A nanobody against the RNA-binding protein KhpA

The target is the RNA-binding protein KhpA from Candidatus Levybacteria.

Target sequence: MKDKLVTLVKSIVEQEDKVEVEESSEGGVVNLTIKVDPEEIGKVIGKGGKVIKSLRNVMKIAAMKQNIKVFVNLAENPQ

Starting nanobody, numbered sequentially along the chain: EVQLQESGGGLVQAGGSLRLSCAASGSTSDYLDWGWYRQAPGKQREVVAVILSGGGTNYVDSVKGRFTISRDNAKNTVYLQMNSLKPEDTAVYYCNVEYAGPFQWDEWGKGTLVTVSS

This is the structural model for those sequences.
């Protein structure tokens, strides 16, 4: 799951070298956390959240084939 | 905050049909992704069908052509029409709703038992 999401996110951003996806499993859910250059977070969200919603839809369909439940979120900004 | 109530389970002979319903109550988002899952005794819970907030549906191969997921947004209710039932479909069926907002999280129903006799 993680490698597919990395590939999708790299197709959206300019700074591909800063793309990371962290994967963890909790409560029967695989959580994928996207990390990108902070200046490019808006590209991954997209207008009206359309880009992140599309990423979630693609990942959900792919995960279904493996009987995996997946969540996709962006990492919080450093504080 | 969201409570899910499944109904429509029961005992049915092979080749028969059942329709499951799952109603959501409490605080809800306008954009929900729904799914039906099942767990047979001694087995891992498995996905059966999903319906996305945009209306797109997807099924596991073992139920394609036999099961249909649908929803009524006005009633916050999702359905699973199960036709041509097989003994292998025997399981507890769970409704799941996912929030497609800034953060993803989900809620599970308590399950409804479907038993398919040969």
């Amino acid at each position: 799951m993680k490698d597919k999401l990395v590939t999708l996110v790299k197709s959206i951003v300019e700074q591909e070298d800063k793309v990371e996806v962290e994967e963890s499993s909790e409560g029967g859910v695989v959580n994928l956390t996207i990390k990108v250059d902070p200046e490019e977070i808006g590209k991954v969200i997209g207008k009206g959240g359309k880009v992140i919603k599309s990423l979630r839809n693609v990942m959900k369909i792919a995960a279904m084939k493996q009987n995996i439940k997946v969540f996709v979120n962006l990492a919080e900004n450093p504080q | 905050e969201v409570q899910l109530q499944e109904s429509g389970g029961g005992l049915v002979q092979a080749g028969g049909s059942l329709r499951l319903s799952c109603a959501a109550s409490g605080s809800t988002s306008d954009y929900l992704d729904w799914g039906w899952y099942r767990q047979a005794p001694g087995k891992q819970r498995e996905v059966v069908a999903v319906i996305l907030s945009g209306g797109g549906t997807n099924y596991v191969d073992s139920v394609k052509g036999r099961f249909t997921i649908s929803r009524d947004n006005a009633k916050n209710t999702v359905y699973l029409q199960m036709n041509s039932l097989k003994p292998e479909d025997t399981a507890v069926y769970y409704c799941n709703v996912e929030y497609a907002g800034p953060f993803q999280w989900d809620e599970w129903g308590k399950g409804t038992l479907v038993t398919v006799s040969s």

All structures and binding outcomes described here are computed predictions, and none is an experimental measurement.

The first step combines p.Asp33Asn, p.Leu52Ile and p.Asp106Ser, and the short version is that binding is predicted to be worse. In the starting nanobody, which is the incumbent (the best design so far), CDR1 Asp33 forms a salt bridge with target Lys60. CDR2 Leu52 rests against target Asn57 and Lys60, while CDR3 Asp106 pairs with target Lys69 and lies against Phe71. The variant cannot be placed reliably on the target. Removing carboxylates that face lysines is a plausible cost, though the edits cannot be judged separately.

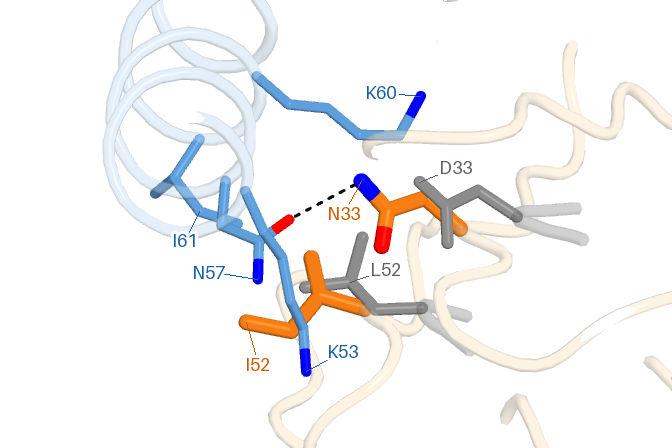
The edits p.Leu52Ile and p.Asp33Asn, with old side chains in gray, new ones in orange, and target Lys53, Asn57, Lys60 and Ile61 in blue. Only one of the repeated predictions is pictured each time, with dashes for its possible hydrogen bonds; some don't hold up in repeat predictions, and the text doesn't count them.

Grafting p.Asp33Trp, p.Leu52Lys and p.Asp106Ser onto the incumbent greatly loosens its predicted grip. The same acids disappear, and now a bulky indole replaces the partner of target Lys60 while a positive charge replaces the leucine beside it. Crowding and charge repulsion could account for the larger loss, but there is no dependable model of the complex to confirm either.

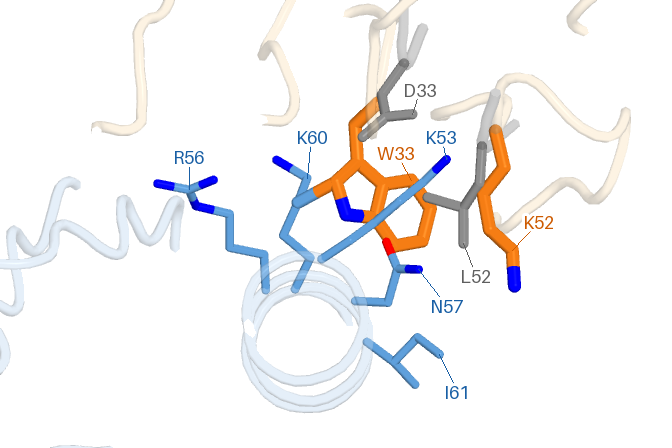
The edits p.Asp33Trp and p.Leu52Lys, with target Lys53, Arg56, Asn57, Lys60 and Ile61.

Set against the incumbent, p.Asn96Gln is computed to bind worse. Asn96 in CDR3 makes a hydrogen bond to target Lys69. Glutamine offers the same amide one methylene farther out, yet the variant has no well-defined binding position. The longer neutral side chain may present its amide less suitably to the lysine.

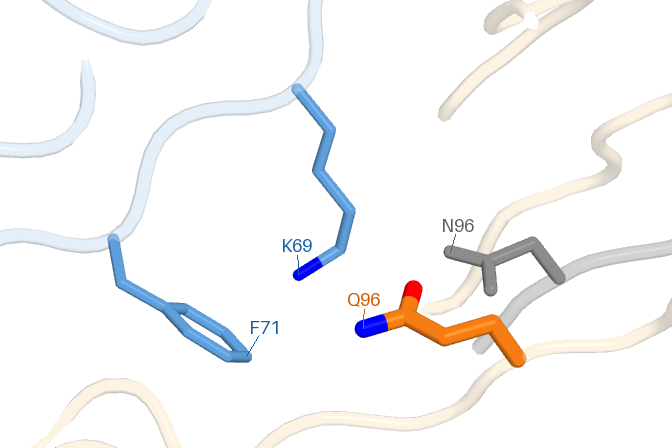
The edit p.Asn96Gln, with target Lys69 and Phe71.

For p.Glu98Trp, the prediction in brief is far worse binding. Glu98 in CDR3 forms salt bridges with target Lys60 and Lys69 and lies against Lys69 and Phe71. Tryptophan is much larger and cannot balance either charge, and the variant's placement is uncertain. This isolated edit suggests that an acid between the lysines is central to recognition.

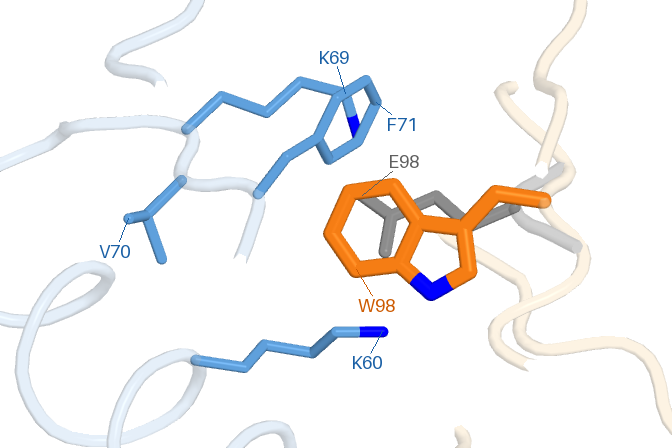
The p.Glu98Trp variant laid onto the earlier design's pose, with target Lys60, Lys69, Val70 and Phe71.

Adding p.Asp30Ser, p.Asn58Ser and p.Pro102Leu to the incumbent weakens its modelled hold. CDR1 Asp30 has no lasting target contact, CDR2 Asn58 sits against target Ile61 and Met64, and CDR3 Pro102 grazes target Arg56 and Asn73. Serine at 58 might cover less of that hydrophobic helix surface, but the variant yields no trustworthy geometry, so the cause stays open.

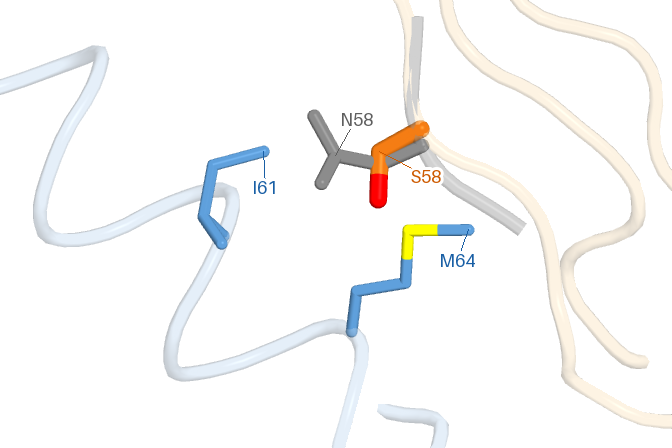
The edit p.Asn58Ser, with target Ile61 and Met64.

Compared with the incumbent, p.Pro102Arg is predicted to bind better, and it is carried forward. Where proline only skimmed the surface, Arg102 makes a backbone hydrogen bond to target Arg56 and lies against target Glu76, forming a salt bridge with it. Elsewhere, framework Tyr37 gains a hydrogen bond to target Lys69, while binder Glu98 loses its packing against that lysine but keeps the charge pair. The gain may come from the new charge, from freeing the loop of proline's ring constraint, or from both.

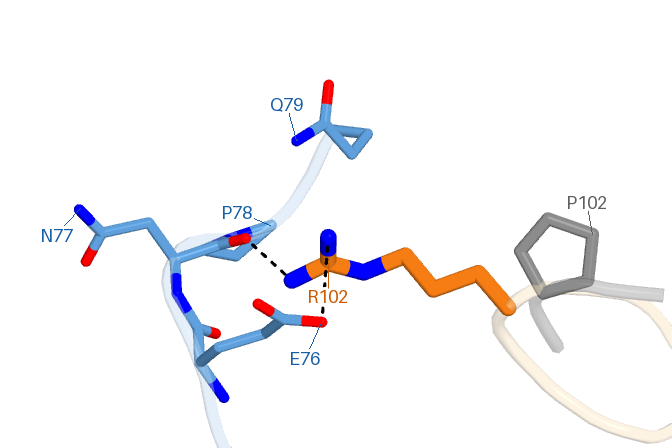
The edit p.Pro102Arg, with target Glu76, Asn77, Pro78 and Gln79.

The short version for p.Trp105Arg is that binding is expected to stay about the same. Either side chain at this CDR3 position only brushes target Phe71, which may be why so large a chemical change matters so little. Binder Phe103 picks up a contact with target Glu76, without evident benefit, and the incumbent stays.

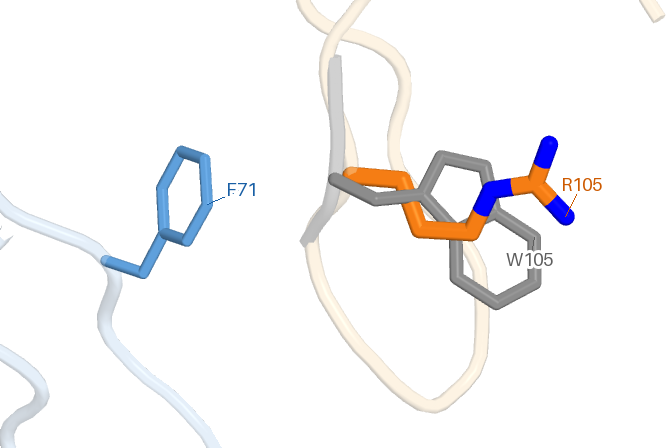
The edit p.Trp105Arg, with target Phe71.

Grafting p.Ala100Ser, p.Phe103Val and p.Trp105Arg together onto the incumbent improves its predicted grip, and all three CDR3 edits are kept. Ala100 lightly touched target Arg56, and Ser100 grazes Lys53 as well. Val103 has less contact with target Asn73 than phenylalanine had, and Arg105 remains at the edge of target Phe71. These contacts do not explain the gain. Since the edit at 105 was neutral alone, the benefit presumably involves one or both of the others, or the combination.

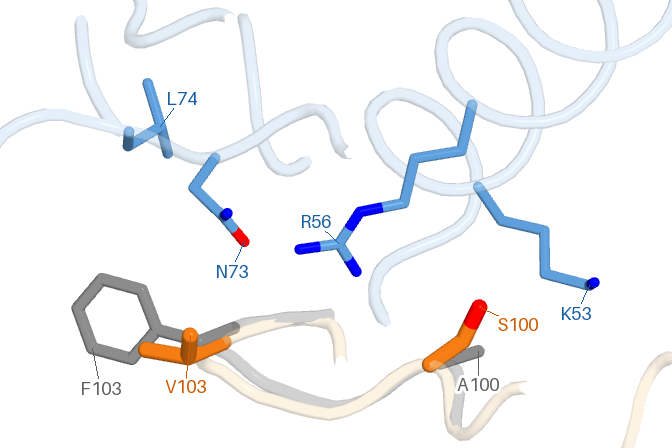
The edits p.Ala100Ser and p.Phe103Val, with target Lys53, Arg56, Asn73 and Leu74.

Against this new incumbent, p.Glu98Tyr is computed to bind far worse. The tyrosine looks well accommodated: it lies against target Lys60, Lys69 and Phe71, and makes hydrogen bonds to Lys69 and the backbone of Val70. What it lacks is glutamate's salt bridges to the lysines. A fuller set of neutral contacts apparently cannot replace a negative charge in this positive patch.

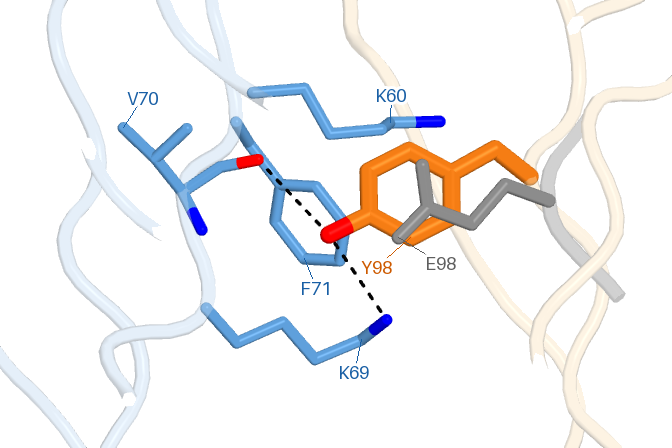
The edit p.Glu98Tyr, with target Lys60, Lys69, Val70 and Phe71.

In short, p.Ser53Thr brings no real change in predicted binding and is not kept. CDR2 Ser53, hydrogen-bonded to target Lys53 in the starting model, only grazes it in the incumbent. Threonine does likewise, retaining the hydroxyl and adding a methyl group that seems to find no use.

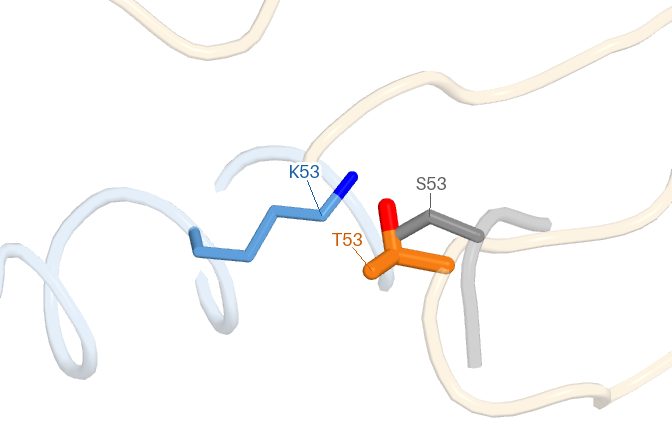
The binder edit p.Ser53Thr, with target Lys53.

Introducing p.Asn96Glu leaves the incumbent's modelled grip essentially unchanged, so asparagine stays. The hydrogen bond to target Lys69 becomes a salt bridge. That lysine already pairs with binder Glu98 and Asp106, so another acid may add little. Glutamine, of the same length, fared worse, which hints that the charge offsets a cost of the longer side chain.

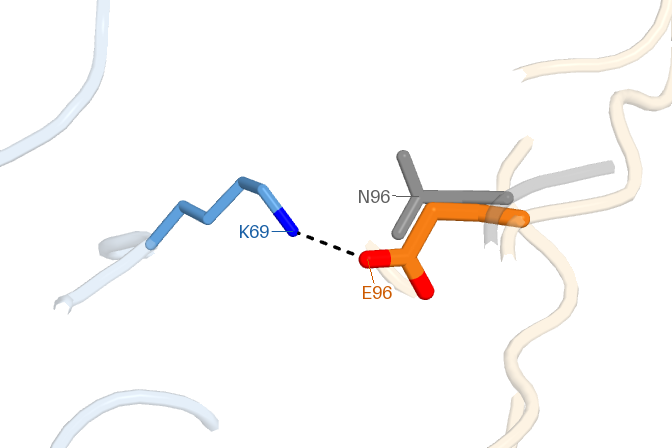
The edit p.Asn96Glu, with target Lys69.

Relative to the incumbent, the combination of p.Ser53Val, p.Asn58Phe and p.Glu98Gln is predicted to bind worse. Val53 loses the light contact with target Lys53, and binder Asp33 loses a salt bridge that it makes to that lysine in the incumbent. Phe58 lies against target Met64 and Lys65, giving up Ile61. Gln98 stays against target Phe71 and hydrogen-bonds to Lys60, Lys69 and the Val70 backbone, but forms no salt bridge. The result fits a need for charge at 98, although the other edits may share the blame.

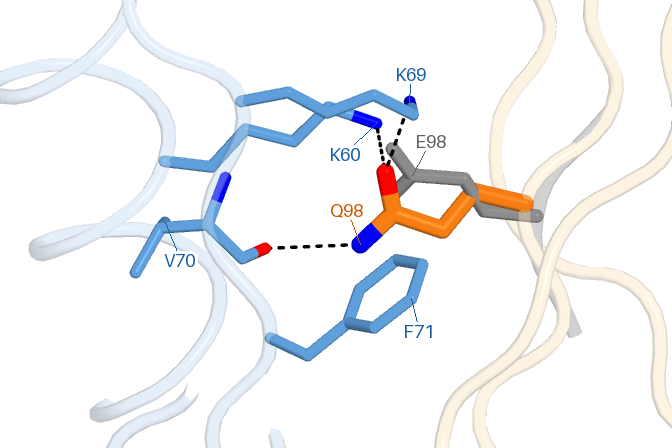
The edit p.Glu98Gln, with target Lys60, Lys69, Val70 and Phe71.

For p.Asn58Trp, p.Glu98Ser and p.Arg102Ser together, the forecast is far worse binding. The step puts a large ring where Asn58 met target Ile61 and Met64, removes the acid between target Lys60 and Lys69, and replaces Arg102, whose contact in this incumbent is the backbone hydrogen bond to target Arg56. No reliable complex emerges. Earlier steps make the loss of Glu98 a strong suspect, but it is not isolated here.

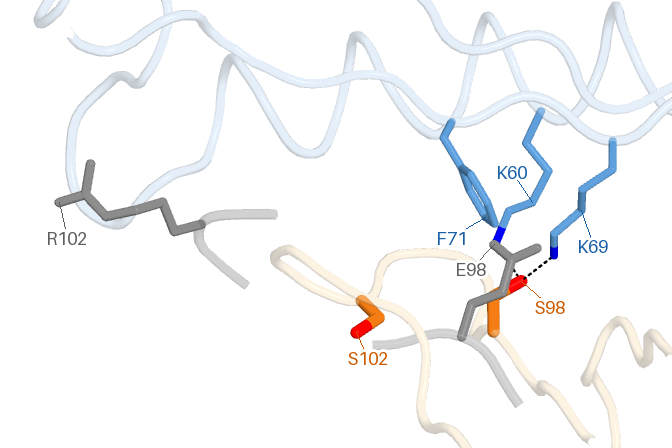
The edits p.Glu98Ser and p.Arg102Ser, with target Lys60, Lys69 and Phe71.

Building p.Thr28Ser, p.Arg102Leu and p.Arg105Ser into the incumbent sharply loosens its predicted hold. CDR1 Thr28 has no persistent target contact and Arg105 merely skims target Phe71, so suspicion falls on position 102, beside target Arg56. Leucine could in principle make the same backbone bond, so arginine may matter through the loop shape it supports. With the variant's placement unresolved, that remains conjecture.

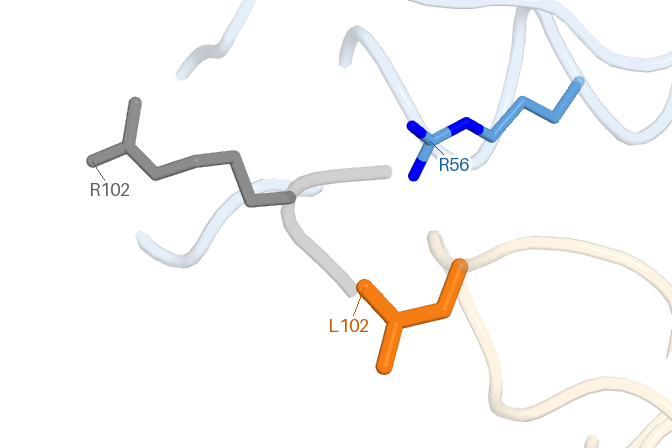
The edit p.Arg102Leu, with the variant laid onto the earlier design's pose and target Arg56 drawn.

With the incumbent as reference, p.Asn58Asp, p.Ser100Leu and p.Asp106Glu give roughly equivalent computed binding and are not adopted. Asp58 keeps the contact with target Ile61 and Met64, and Glu106 preserves the salt bridge to target Lys69 and the packing against Lys69 and Phe71. Leu100 gains a backbone hydrogen bond to target Arg56, to which binder Gln104 also forms a hydrogen bond. Binder Arg102 settles against target Leu74, their backbones hydrogen-bonded. The added contacts bring no net advantage, and opposing effects could be hidden in the combination.

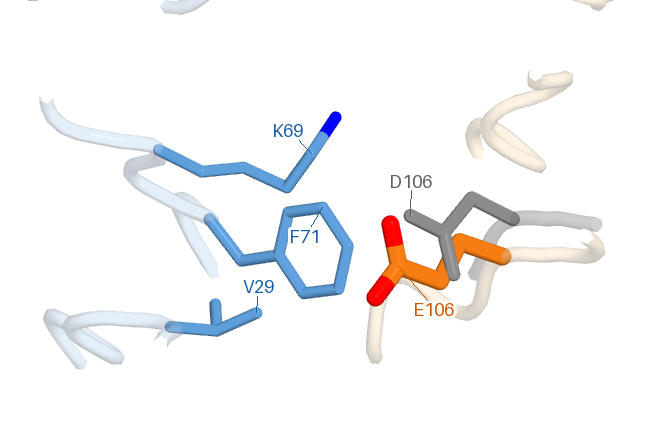
The edit p.Asp106Glu, with target Val29, Lys69 and Phe71.

The short version for p.Asn58Ser, p.Ser100Leu and p.Val103Thr is worse predicted binding. Ser58 still reaches target Met64 but no longer Ile61. Leu100 only brushes target Arg56, Thr103 is as marginal at target Asn73 as valine was, and binder Asp33 loses its salt bridge to target Lys53. Both variants carrying Ser58 have lost ground, which suggests that it is too short, though neither tests it alone.

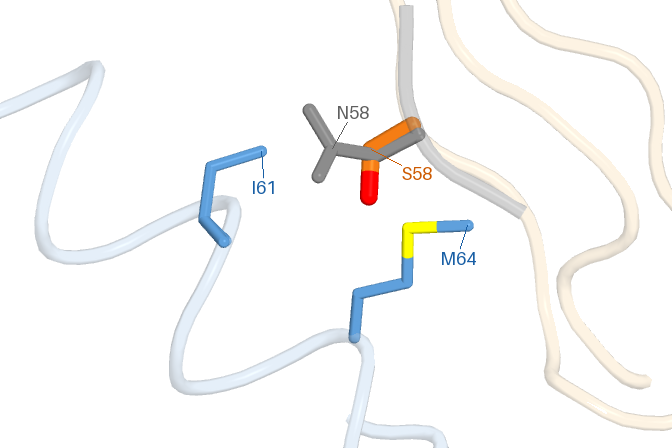
The edit p.Asn58Ser, with target Ile61 and Met64.

Grafting p.Ser100Tyr onto the incumbent loosens its modelled grip. Serine made only glancing contact with target Lys53 and Arg56, whereas tyrosine presses against both and hydrogen-bonds to Lys53. The contacts alone do not account for the loss. One possibility is that confining these flexible, charged side chains and displacing their water costs more than the ring returns.

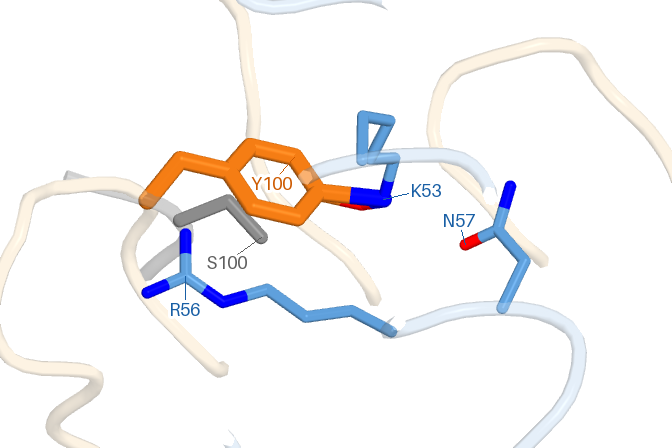
The edit p.Ser100Tyr, with target Lys53, Arg56 and Asn57.

Set against the incumbent, p.Asn58Glu is predicted to bind better and is kept. Like asparagine, Glu58 lies against target Ile61 and Met64, and the contact changes occur elsewhere. Binder Val50 now meets target Lys60, Arg102 rests on target Leu74 with a hydrogen bond between their backbones, and Asp33 gives up its salt bridge to target Lys60. Glutamate's methylenes may suit the hydrophobic patch while its charge complements a lysine-rich helix, although it forms no salt bridge of its own.

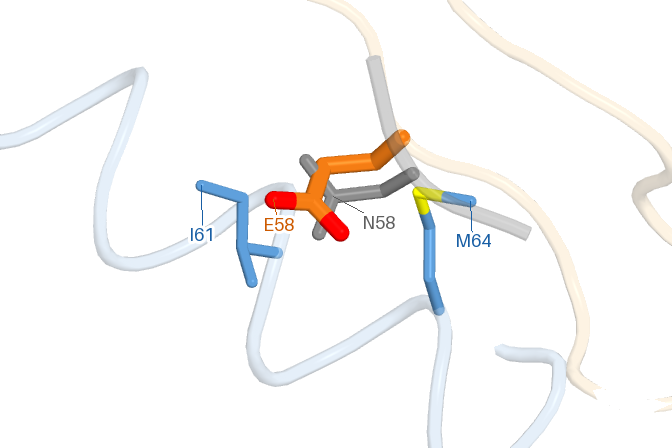
The edit p.Asn58Glu, with target Ile61 and Met64.

The best design overall carries p.Asn58Glu, p.Ala100Ser, p.Pro102Arg, p.Phe103Val and p.Trp105Arg. It is predicted to bind far better than the starting nanobody, and its interface is modelled with confidence.

Final sequence: EVQLQESGGGLVQAGGSLRLSCAASGSTSDYLDWGWYRQAPGKQREVVAVILSGGGTEYVDSVKGRFTISRDNAKNTVYLQMNSLKPEDTAVYYCNVEYSGRVQRDEWGKGTLVTVSS

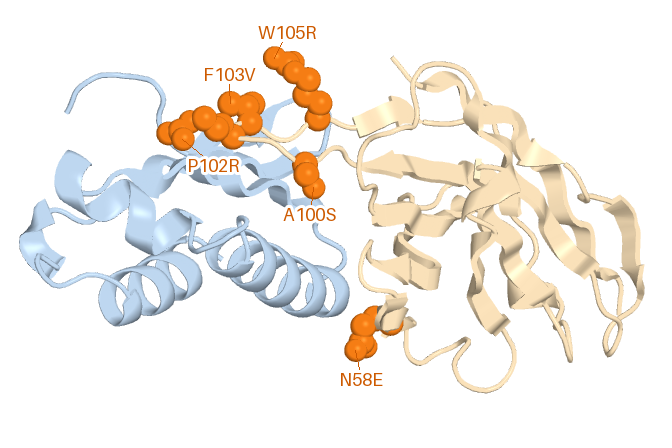
The whole final complex, with the target in pale blue, the binder in pale orange and the side chains that differ from the start as orange spheres.

Against KhpA, the predictions favor a binder that meets the target's lysines with well-placed acids. The clearest requirement is Glu98, between target Lys60 and Lys69. Binder Asp106, Asn96, Tyr37 and Trp108 also surround Lys69, while Asp33 pairs with target Lys53 and rests on Lys60. The case for acids at 33 and 106 comes only from combined edits. Along the target helix, binder Val47, Val50 and Leu52 supply nonpolar packing, and glutamate is the best residue tried at 58, where it covers target Ile61 and Met64.

In CDR3, the predictions favor arginine at 102, with Ser100, Val103 and Arg105 supported as a set. Binder Gly101 holds target Arg56 through its backbone, and Arg102 and Gln104 hydrogen-bond along the target strand from Val72 to Leu74. The models disfavor every neutral replacement tried for Glu98, with aromatic rings very costly even alone, as well as glutamine at 96 and tyrosine at 100. Less certainly, they disfavor serine or a large ring at 58 and the replacement of Arg102. Extra contacts alone are a poor guide on this surface, especially when they come at the price of the charge at position 98.